# Editing a nanobody against a DUF6194 domain-containing protein

The target is a bacterial DUF6194 domain-containing protein, and the binder is a 119-residue nanobody. All structures and binding changes here are computed predictions, unconfirmed by measurement.

Target sequence: MMKQVDFEAFIMGLPNVQREENFGYSLFFVGDDRSLPFVTIIDSDNDYDNVSNLNRKDVFRLNIGVSKETFNNLITGPLDGDIDYSVLNVFLPHPHYSRQHFVCILNPDGENVEKTKQLIVEAHSIAEERLHRKDRS

Starting design: QVQLVESGGGVVQPGRSLRLSCAASGFTFSKSTMGWYRQAPGKQRELVAYIRASDGGTRYADSVKGRFTISRDNSKNTMYLQMNSLKPEDTAVYYCARNSDSDPWKVYWGQGTQVTVSS

Co-folded model of the target and the binder:
Amino acid sequence: MMKQVDFEAFIMGLPNVQREENFGYSLFFVGDDRSLPFVTIIDSDNDYDNVSNLNRKDVFRLNIGVSKETFNNLITGPLDGDIDYSVLNVFLPHPHYSRQHFVCILNPDGENVEKTKQLIVEAHSIAEERLHRKDRS
Amino acid sequence: QVQLVESGGGVVQPGRSLRLSCAASGFTFSKSTMGWYRQAPGKQRELVAYIRASDGGTRYADSVKGRFTISRDNSKNTMYLQMNSLKPEDTAVYYCARNSDSDPWKVYWGQGTQVTVSS
């Protein structure tokens, strides 16, 4: 079972990653572009993000910015308000950033550990491409 | 327009106390989670404490637990940090911070106030 710190170490091992901490979020960026993190992790509820019941011991939520294609392939149900965001080890549309193609998962386990790592690498690649387009502008 | 103005910093001897204030404007203070961060020379900015709007719940960095107390006065749109038993490692620029209510990954920062603990 991968713990939160193991995922953070995996993310920090990717090229040109910088981490910030803001109000219980760990935010991961490529380079100096702060417009959108490619992955975030939260381990406690706050005033604006409290749907996942994160005040349970050792529960954390990864939020991952994937491509539109990956989002649509992974998230096949409706995006309405019937989603239980407190369930562990299930990929769900992010409660606030699904329009930016963020997905989320609490405590990835089993087959979803490797899948989560693959999505993190994809999100990193998207953020790298965004940075390269900005540099060419 | 969000404005966060820190005051109360200074130079003090180890073991003494300081009280920081953050005057806030341009948003609904009583509905916003507020916090103090600090940045020592050559280090990343780090959490000191934050205080939730909804229930007044607080979180402290381990390095300050038992010595620092965060509080808020919604009638004055002001957040405070009482810093007791100050140590040289508390030397840093202290920043007032507000979590955005429209972009929960965005933070608004004040200009900072210097705290220096030295003999």
């Amino acid at each position: 079972m991968m713990k939160q710190v193991d995922f953070e170490a995996f993310i920090m091992g990717l090229p040109n990653v910088q981490r910030e901490e803001n109000f219980g979020y760990s935010l991961f960026f490529v380079g100096d572009d702060r417009s959108l993190p490619f992955v975030t992790i939260i381990d406690s509820d706050n005033d604006y993000d409290n749907v996942s019941n994160l005040n349970r011991k050792d529960v954390f939520r990864l939020n991952i910015g994937v491509s539109k294609e990956t989002f649509n392939n992974l998230i096949t149900g409706p995006l309405d308000g019937d989603i239980d965001y407190s369930v562990l080890n299930v990929f769900l549309p992010h409660p606030h950033y699904s329009r930016q193609h963020f997905v989320c998962i609490l405590n990835p386990d089993g087959e979803n550990v490797e899948k989560t790592k693959q999505l993190i690498v994809e999100a990193h690649s998207i953020a790298e491409e965004r940075l390269h387009r900005k540099d060419r502008s | 327009q969000v404005q966060l103005v820190e005051s109360g910093g200074g130079v003090v001897q180890p073991g003494r106390s300081l009280r920081l204030s953050c005057a806030a404007s341009g948003f609904t203070f009583s509905k916003s989670t507020m916090g103090w961060y600090r940045q020592a020379p050559g280090k990343q900015r780090e959490l000191v404490a934050y205080i939730r709007a909804s229930d007044g719940g607080t979180r402290y960095a381990d390095s300050v637990k038992g010595r620092f107390t965060i509080s808020r006065d919604n009638s004055k749109n002001t957040m405070y940090l009482q810093m007791n038993s100050l140590k040289p490692e508390d030397t840093a620029v202290y920043y007032c911070a507000r979590n955005s209510d429209s972009d929960p990954w965005k933070v608004y920062w004040g200009q900072g106030t210097q705290v220096t603990v030295s003999s």

Numbering runs sequentially along each chain, not by an antibody scheme.

The starting binder surrounds target Phe23 with Thr33, Tyr37, Tyr50, Ala97, Asn99 and Val107. Its Thr33, Ala53 and Ser54 hydrogen-bond to target Asp47, and its Arg59 forms a salt bridge with target Asp43. From CDR3, Trp105 lies against a largely hydrophobic target patch that includes Tyr25, Leu27, Tyr97 and Phe102.

Each trial edits the working design, meaning the best binder so far, and is compared with it.

## Asp101 to Met

Is the Asp101 to Met variant a stronger binder than the starting design? No, it is predicted to be much weaker. This CDR3 aspartate only grazes target Tyr48, and the variant cannot be placed reliably, so the contacts leave the loss unexplained.

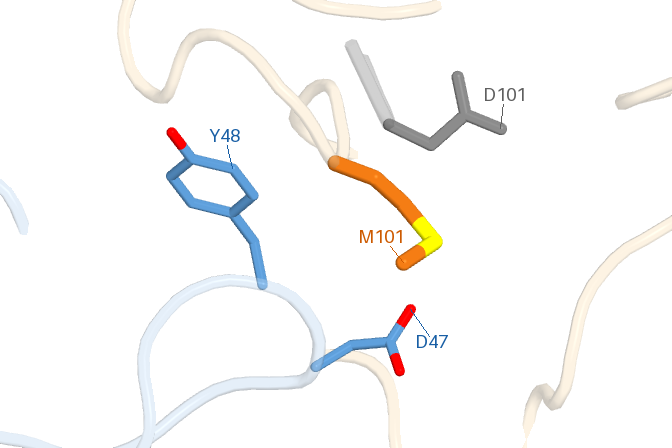
Asp101 to Met, with the old side chain gray, the new one orange, and target Asp47 and Tyr48 blue. Only one of the repeated predictions is pictured each time, with dashes for its possible hydrogen bonds; the text counts only contacts that most of the models share.

## Ser32 to Tyr and Asn99 to Phe

Do Ser32 to Tyr and Asn99 to Phe bring about stronger binding? No, predicted binding weakens sharply. Ser32 in CDR1 has no lasting target contact, while Asn99 in CDR3 rests against target Phe23. The variant has no dependable bound structure. Either new ring might crowd the binder's loops.

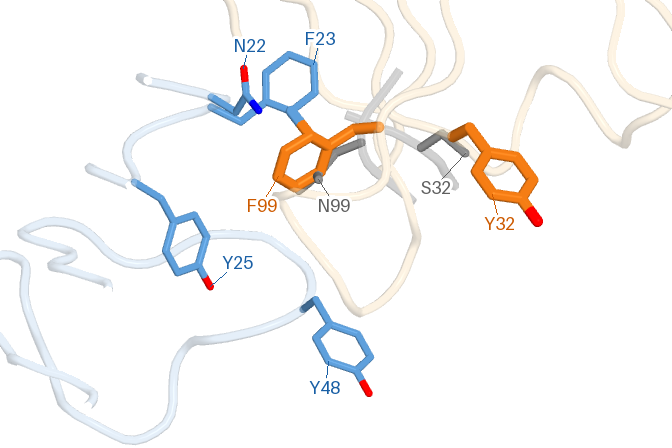
Ser32 to Tyr and Asn99 to Phe, with target Asn22, Phe23, Tyr25 and Tyr48.

## Ala53 to Phe

Is Ala53 to Phe expected to increase affinity? No, a decrease is expected. This CDR2 position keeps its backbone hydrogen bond to target Asp47 and now packs against it too, but binder Ser54 loses its own backbone bond there. A ring beside a carboxylate may be a poor trade for that bond, despite new contacts elsewhere with target Glu21 and Tyr48.

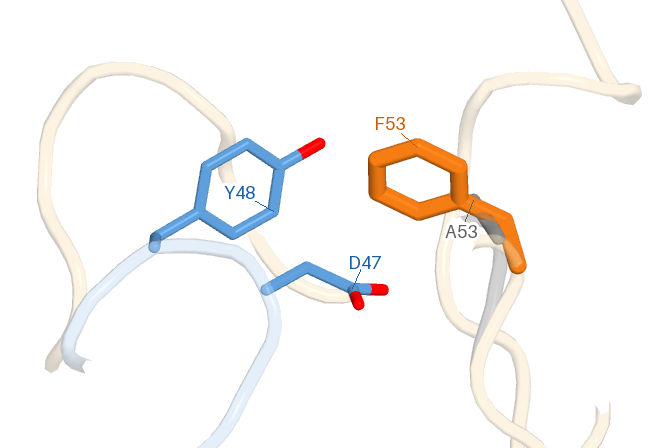
Ala53 to Phe, with target Asp47 and Tyr48.

## Lys31 to Trp and Asp101 to Ile

Do Lys31 to Trp and Asp101 to Ile weaken or strengthen the association? They are predicted to weaken it greatly. Lys31 in CDR1 has no steady target partner, Asp101 only brushes target Tyr48, and the variant's placement is uncertain. Both hydrophobic replacements of Asp101 fare badly, hinting that it supports CDR3's shape, though Trp31 may contribute here.

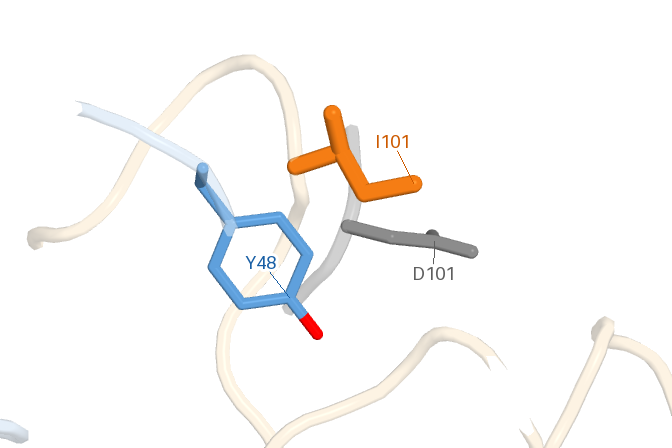
Asp101 to Ile, with target Tyr48.

## Gly35 to Phe

Is the Gly35 to Phe variant a stronger binder? No, it is modelled as far weaker. Gly35 in CDR1 lies just within reach of target Phe23, and no convincing complex emerges after the edit. The added ring probably takes space that the target's ring needs.

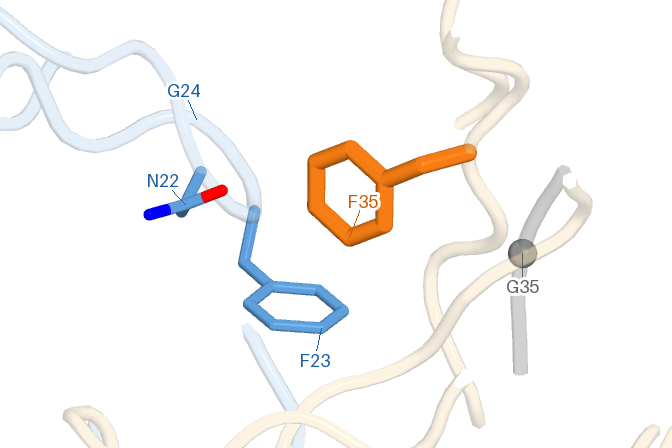
Gly35 to Phe, with target Asn22, Phe23 and Gly24.

## Asn99 to Val and Pro104 to Met

Do Asn99 to Val and Pro104 to Met produce stronger binding? No, computed binding weakens. Val99 still touches target Phe23. In CDR3, Met104 keeps proline's contacts with target Tyr48 and Tyr97, reaches Tyr25 and Asp49, and adds a backbone hydrogen bond to Tyr97. However, binder Asp103 loses its bond to that tyrosine, which may offset the extra packing.

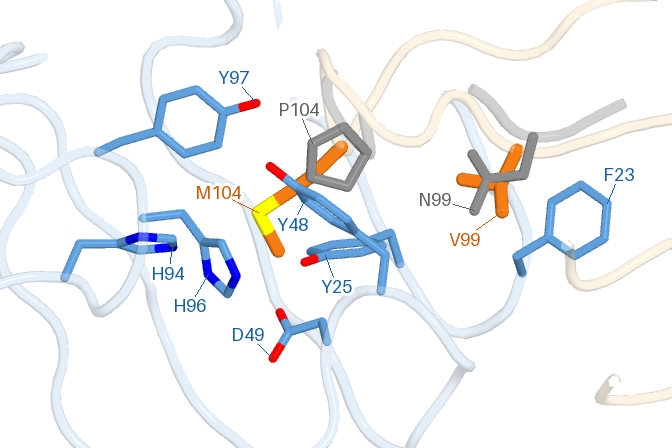
Asn99 to Val and Pro104 to Met, with target residues including Phe23, Tyr25, Tyr48 and Tyr97.

## Thr33 to Lys and Ser54 to Lys

Are Thr33 to Lys and Ser54 to Lys expected to raise affinity? No, a large drop is expected. Thr33 in CDR1 and Ser54 in CDR2 both hydrogen-bond to target Asp47, and the variant finds no reliable fit. Lysines complement this acidic loop in charge, but may be too long to replace the short hydroxyl side chains.

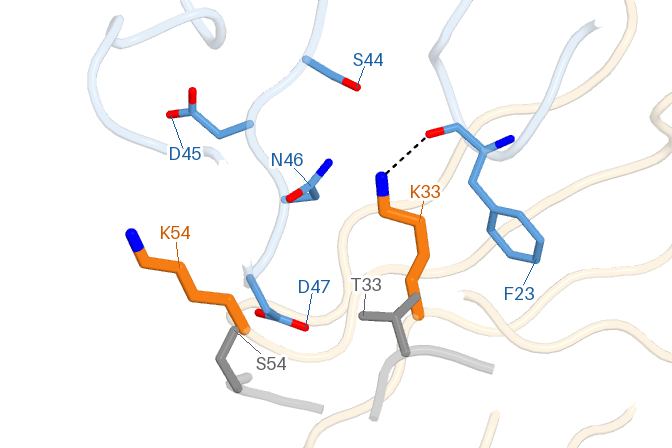
Thr33 to Lys and Ser54 to Lys, with target Phe23 and Ser44 through Asp47.

## Arg52 to His and Pro104 to Gln

Do Arg52 to His and Pro104 to Gln weaken or strengthen the association? They are predicted to strengthen it, and both enter the working design. In CDR2, Arg52 only skims target Asp45 through Asp47, whereas His52 packs against Asp47.

Where proline offers only packing, Gln104 hydrogen-bonds to target Tyr25, His96 and the Tyr48 backbone, and its own backbone bonds to target Tyr97. Binder Trp105 also reaches target Asn63. An amide both donates and accepts hydrogen bonds, which plausibly suits these polar aromatic residues, but neither edit is tested alone.

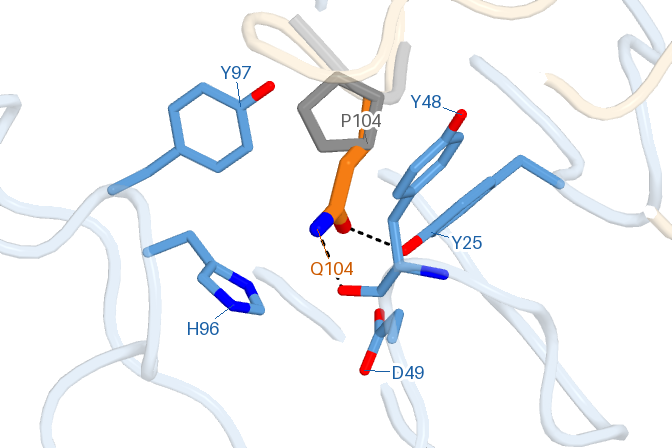
Pro104 to Gln, with target Tyr25, Tyr48, Asp49, His96 and Tyr97.

## Ala53 to Lys and Asn99 to Tyr

Do Ala53 to Lys and Asn99 to Tyr make a stronger binder? No, the prediction is a much weaker one. Ala53 bonds through its backbone to target Asp47, and Asn99 adjoins target Phe23. Extra bulk may hurt at either site, though there is no trustworthy pose to show it.

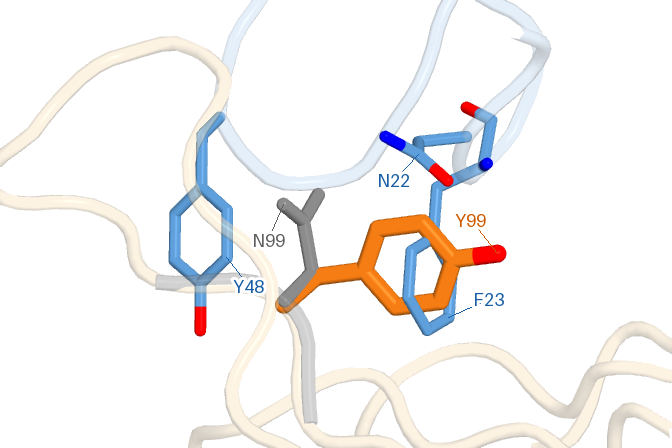
Asn99 to Tyr, with the variant laid onto the earlier design's pose beside target Asn22, Phe23 and Tyr48.

## Lys31 to Ala and Asn99 to Asp

Do Lys31 to Ala and Asn99 to Asp lead to tighter binding? No, predicted binding falls steeply. Ala31 keeps the backbone bond that Lys31 now makes to target Tyr48, and Asp99 touches target Tyr48 as well as Phe23. Binder Arg59 gains a bond to target Ser44, while Trp105 leaves target Asn63. These modest shifts hardly explain the loss, but burying a charge among aromatic rings might.

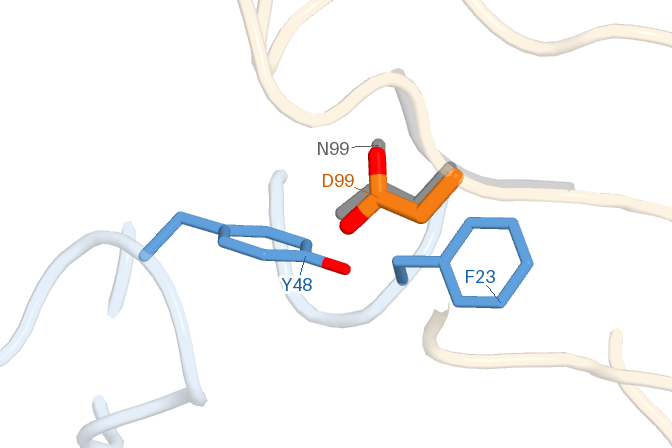
Asn99 to Asp, with target Phe23 and Tyr48.

## Thr33 to Glu and Gln104 to Leu

Are Thr33 to Glu and Gln104 to Leu expected to increase affinity? No, little change is expected, and neither is kept. Glu33 adds contacts along target Asn46 through Tyr48 but brings its negative charge near Asp47. Leu104 gives up glutamine's side-chain hydrogen bonds and packs against target Tyr48, Asp49, His96 and Tyr97. Gains and losses may cancel.

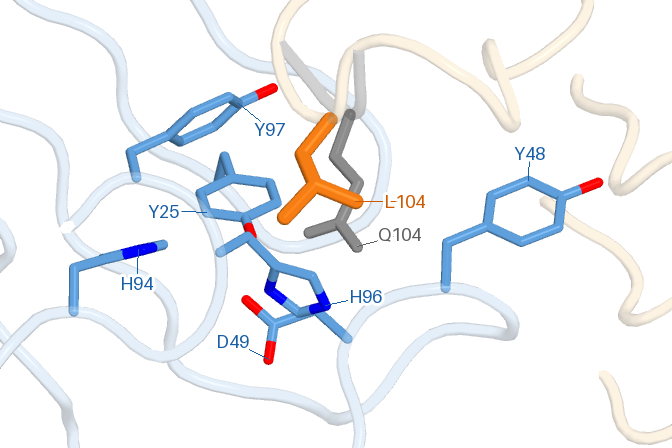
Gln104 to Leu, with target residues including Tyr48, Asp49, His96 and Tyr97.

## Thr33 to Asp and His52 to Arg

Do Thr33 to Asp and His52 to Arg weaken or strengthen the association? They weaken it severely in the prediction. Both outgoing residues contact target Asp47, and the variant cannot be positioned with confidence. Charge repulsion alone seems insufficient, since Glu33 is tolerated alongside Leu104. Aspartate's shorter reach or the loss of His52 may also matter.

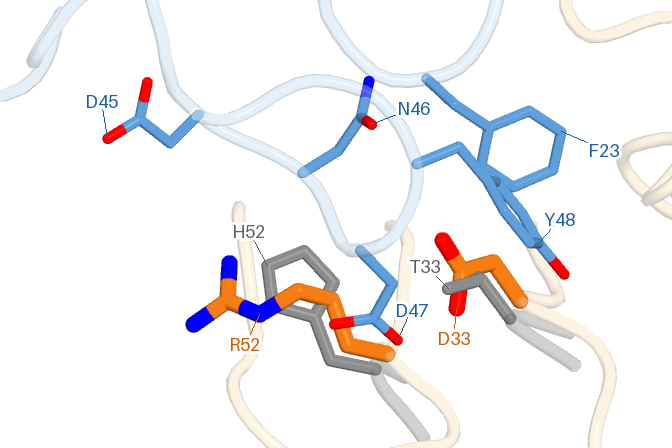
Thr33 to Asp and His52 to Arg, with target Phe23 and Asp45 through Tyr48.

## Tyr50 to Lys

Is the Tyr50 to Lys variant a stronger binder? No, it is computed to be far weaker. Like the CDR2 tyrosine, lysine touches target Phe23, and it adds hydrogen bonds to that residue's backbone and to target Asn46. Yet binder Asp103 loses its bond to target Tyr97, and Gln104 loses its hold on target Tyr48. An aromatic wall beside Phe23 may help seat the whole binder.

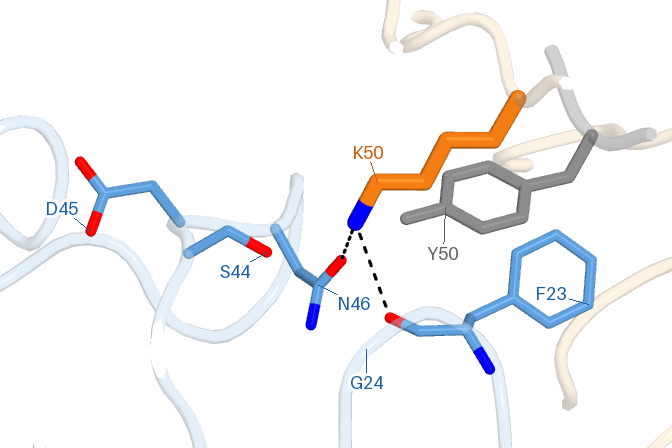
Tyr50 to Lys, with target Phe23, Gly24 and Ser44 through Asn46.

## Val107 to Ser

Does Val107 to Ser bring about stronger binding? Yes, stronger binding is predicted, and the edit joins the working design. This CDR3 valine leans on target Asn22 and Phe23, whereas serine hydrogen-bonds to Asn22 and still touches Phe23. Binder Gln104 gains contacts with target Asn22 and Tyr25, as does Tyr37 with target Glu21. A small hydroxyl side chain probably suits this polar edge and allows a closer fit.

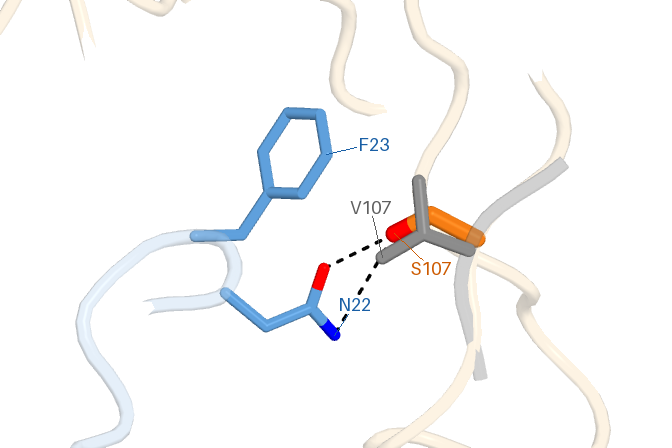
Val107 to Ser, with target Asn22 and Phe23.

## Asn99 to His and Ser100 to Val

Are Asn99 to His and Ser100 to Val expected to improve affinity? No, a large decrease is expected. Asn99 now sits against target Phe23 and Tyr48, while its CDR3 neighbour Ser100 scarcely reaches Tyr48. The variant has no credible bound arrangement, so crowding or a distorted loop remains conjecture.

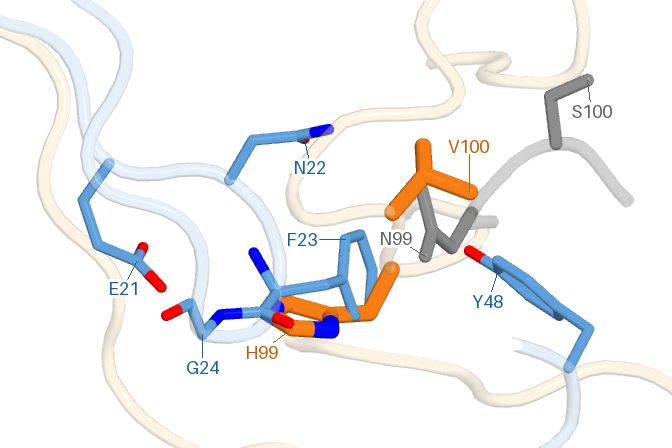
Asn99 to His and Ser100 to Val, laid onto the earlier design's pose, with target Glu21 through Gly24 and Tyr48.

## The design with Arg52 to His, Pro104 to Gln and Val107 to Ser

The best design overall carries these three edits and is predicted to bind far better than the start. Its interface is modelled with moderate confidence.

Final sequence: QVQLVESGGGVVQPGRSLRLSCAASGFTFSKSTMGWYRQAPGKQRELVAYIHASDGGTRYADSVKGRFTISRDNSKNTMYLQMNSLKPEDTAVYYCARNSDSDQWKSYWGQGTQVTVSS

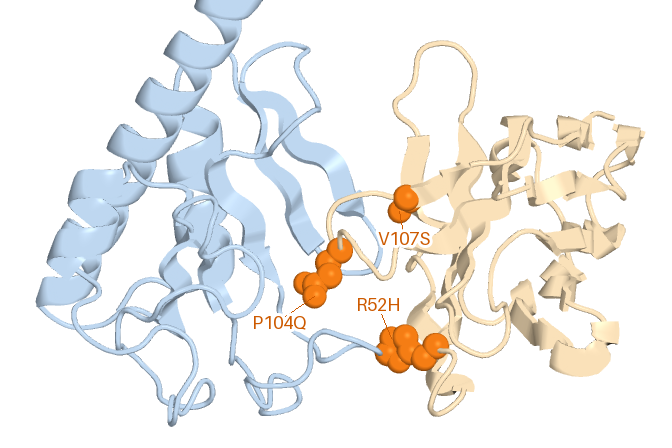
The final complex, with the target pale blue, the binder pale orange, and the edited His52, Gln104 and Ser107 side chains as orange spheres.

## What does this target want from a binder?

The predictions favor a pocket for target Phe23, with binder Tyr37 and Tyr50 as aromatic walls, Gly35 leaving room, and a small polar Ser107 bonding to target Asn22. At the target's acidic loop, they favor binder Thr33 and Ser54 as short hydrogen-bonding groups, beside a small Ala53. His52 and Gln104 are favored as a pair, with the glutamine bonding among the target's tyrosines and His96. Binder Trp105 covers the hydrophobic patch and Arg59 pairs with target Asp43, though these two, like Tyr37, are never edited.

The predictions argue against bulky rings at binder positions 35 and 53, lysine at 50, and hydrophobic replacements for Asp101. They also favor keeping Asn99, since every variant replacing it fares worse, although each carries a second edit. Extra contacts are a poor guide when they come at the cost of existing hydrogen bonds.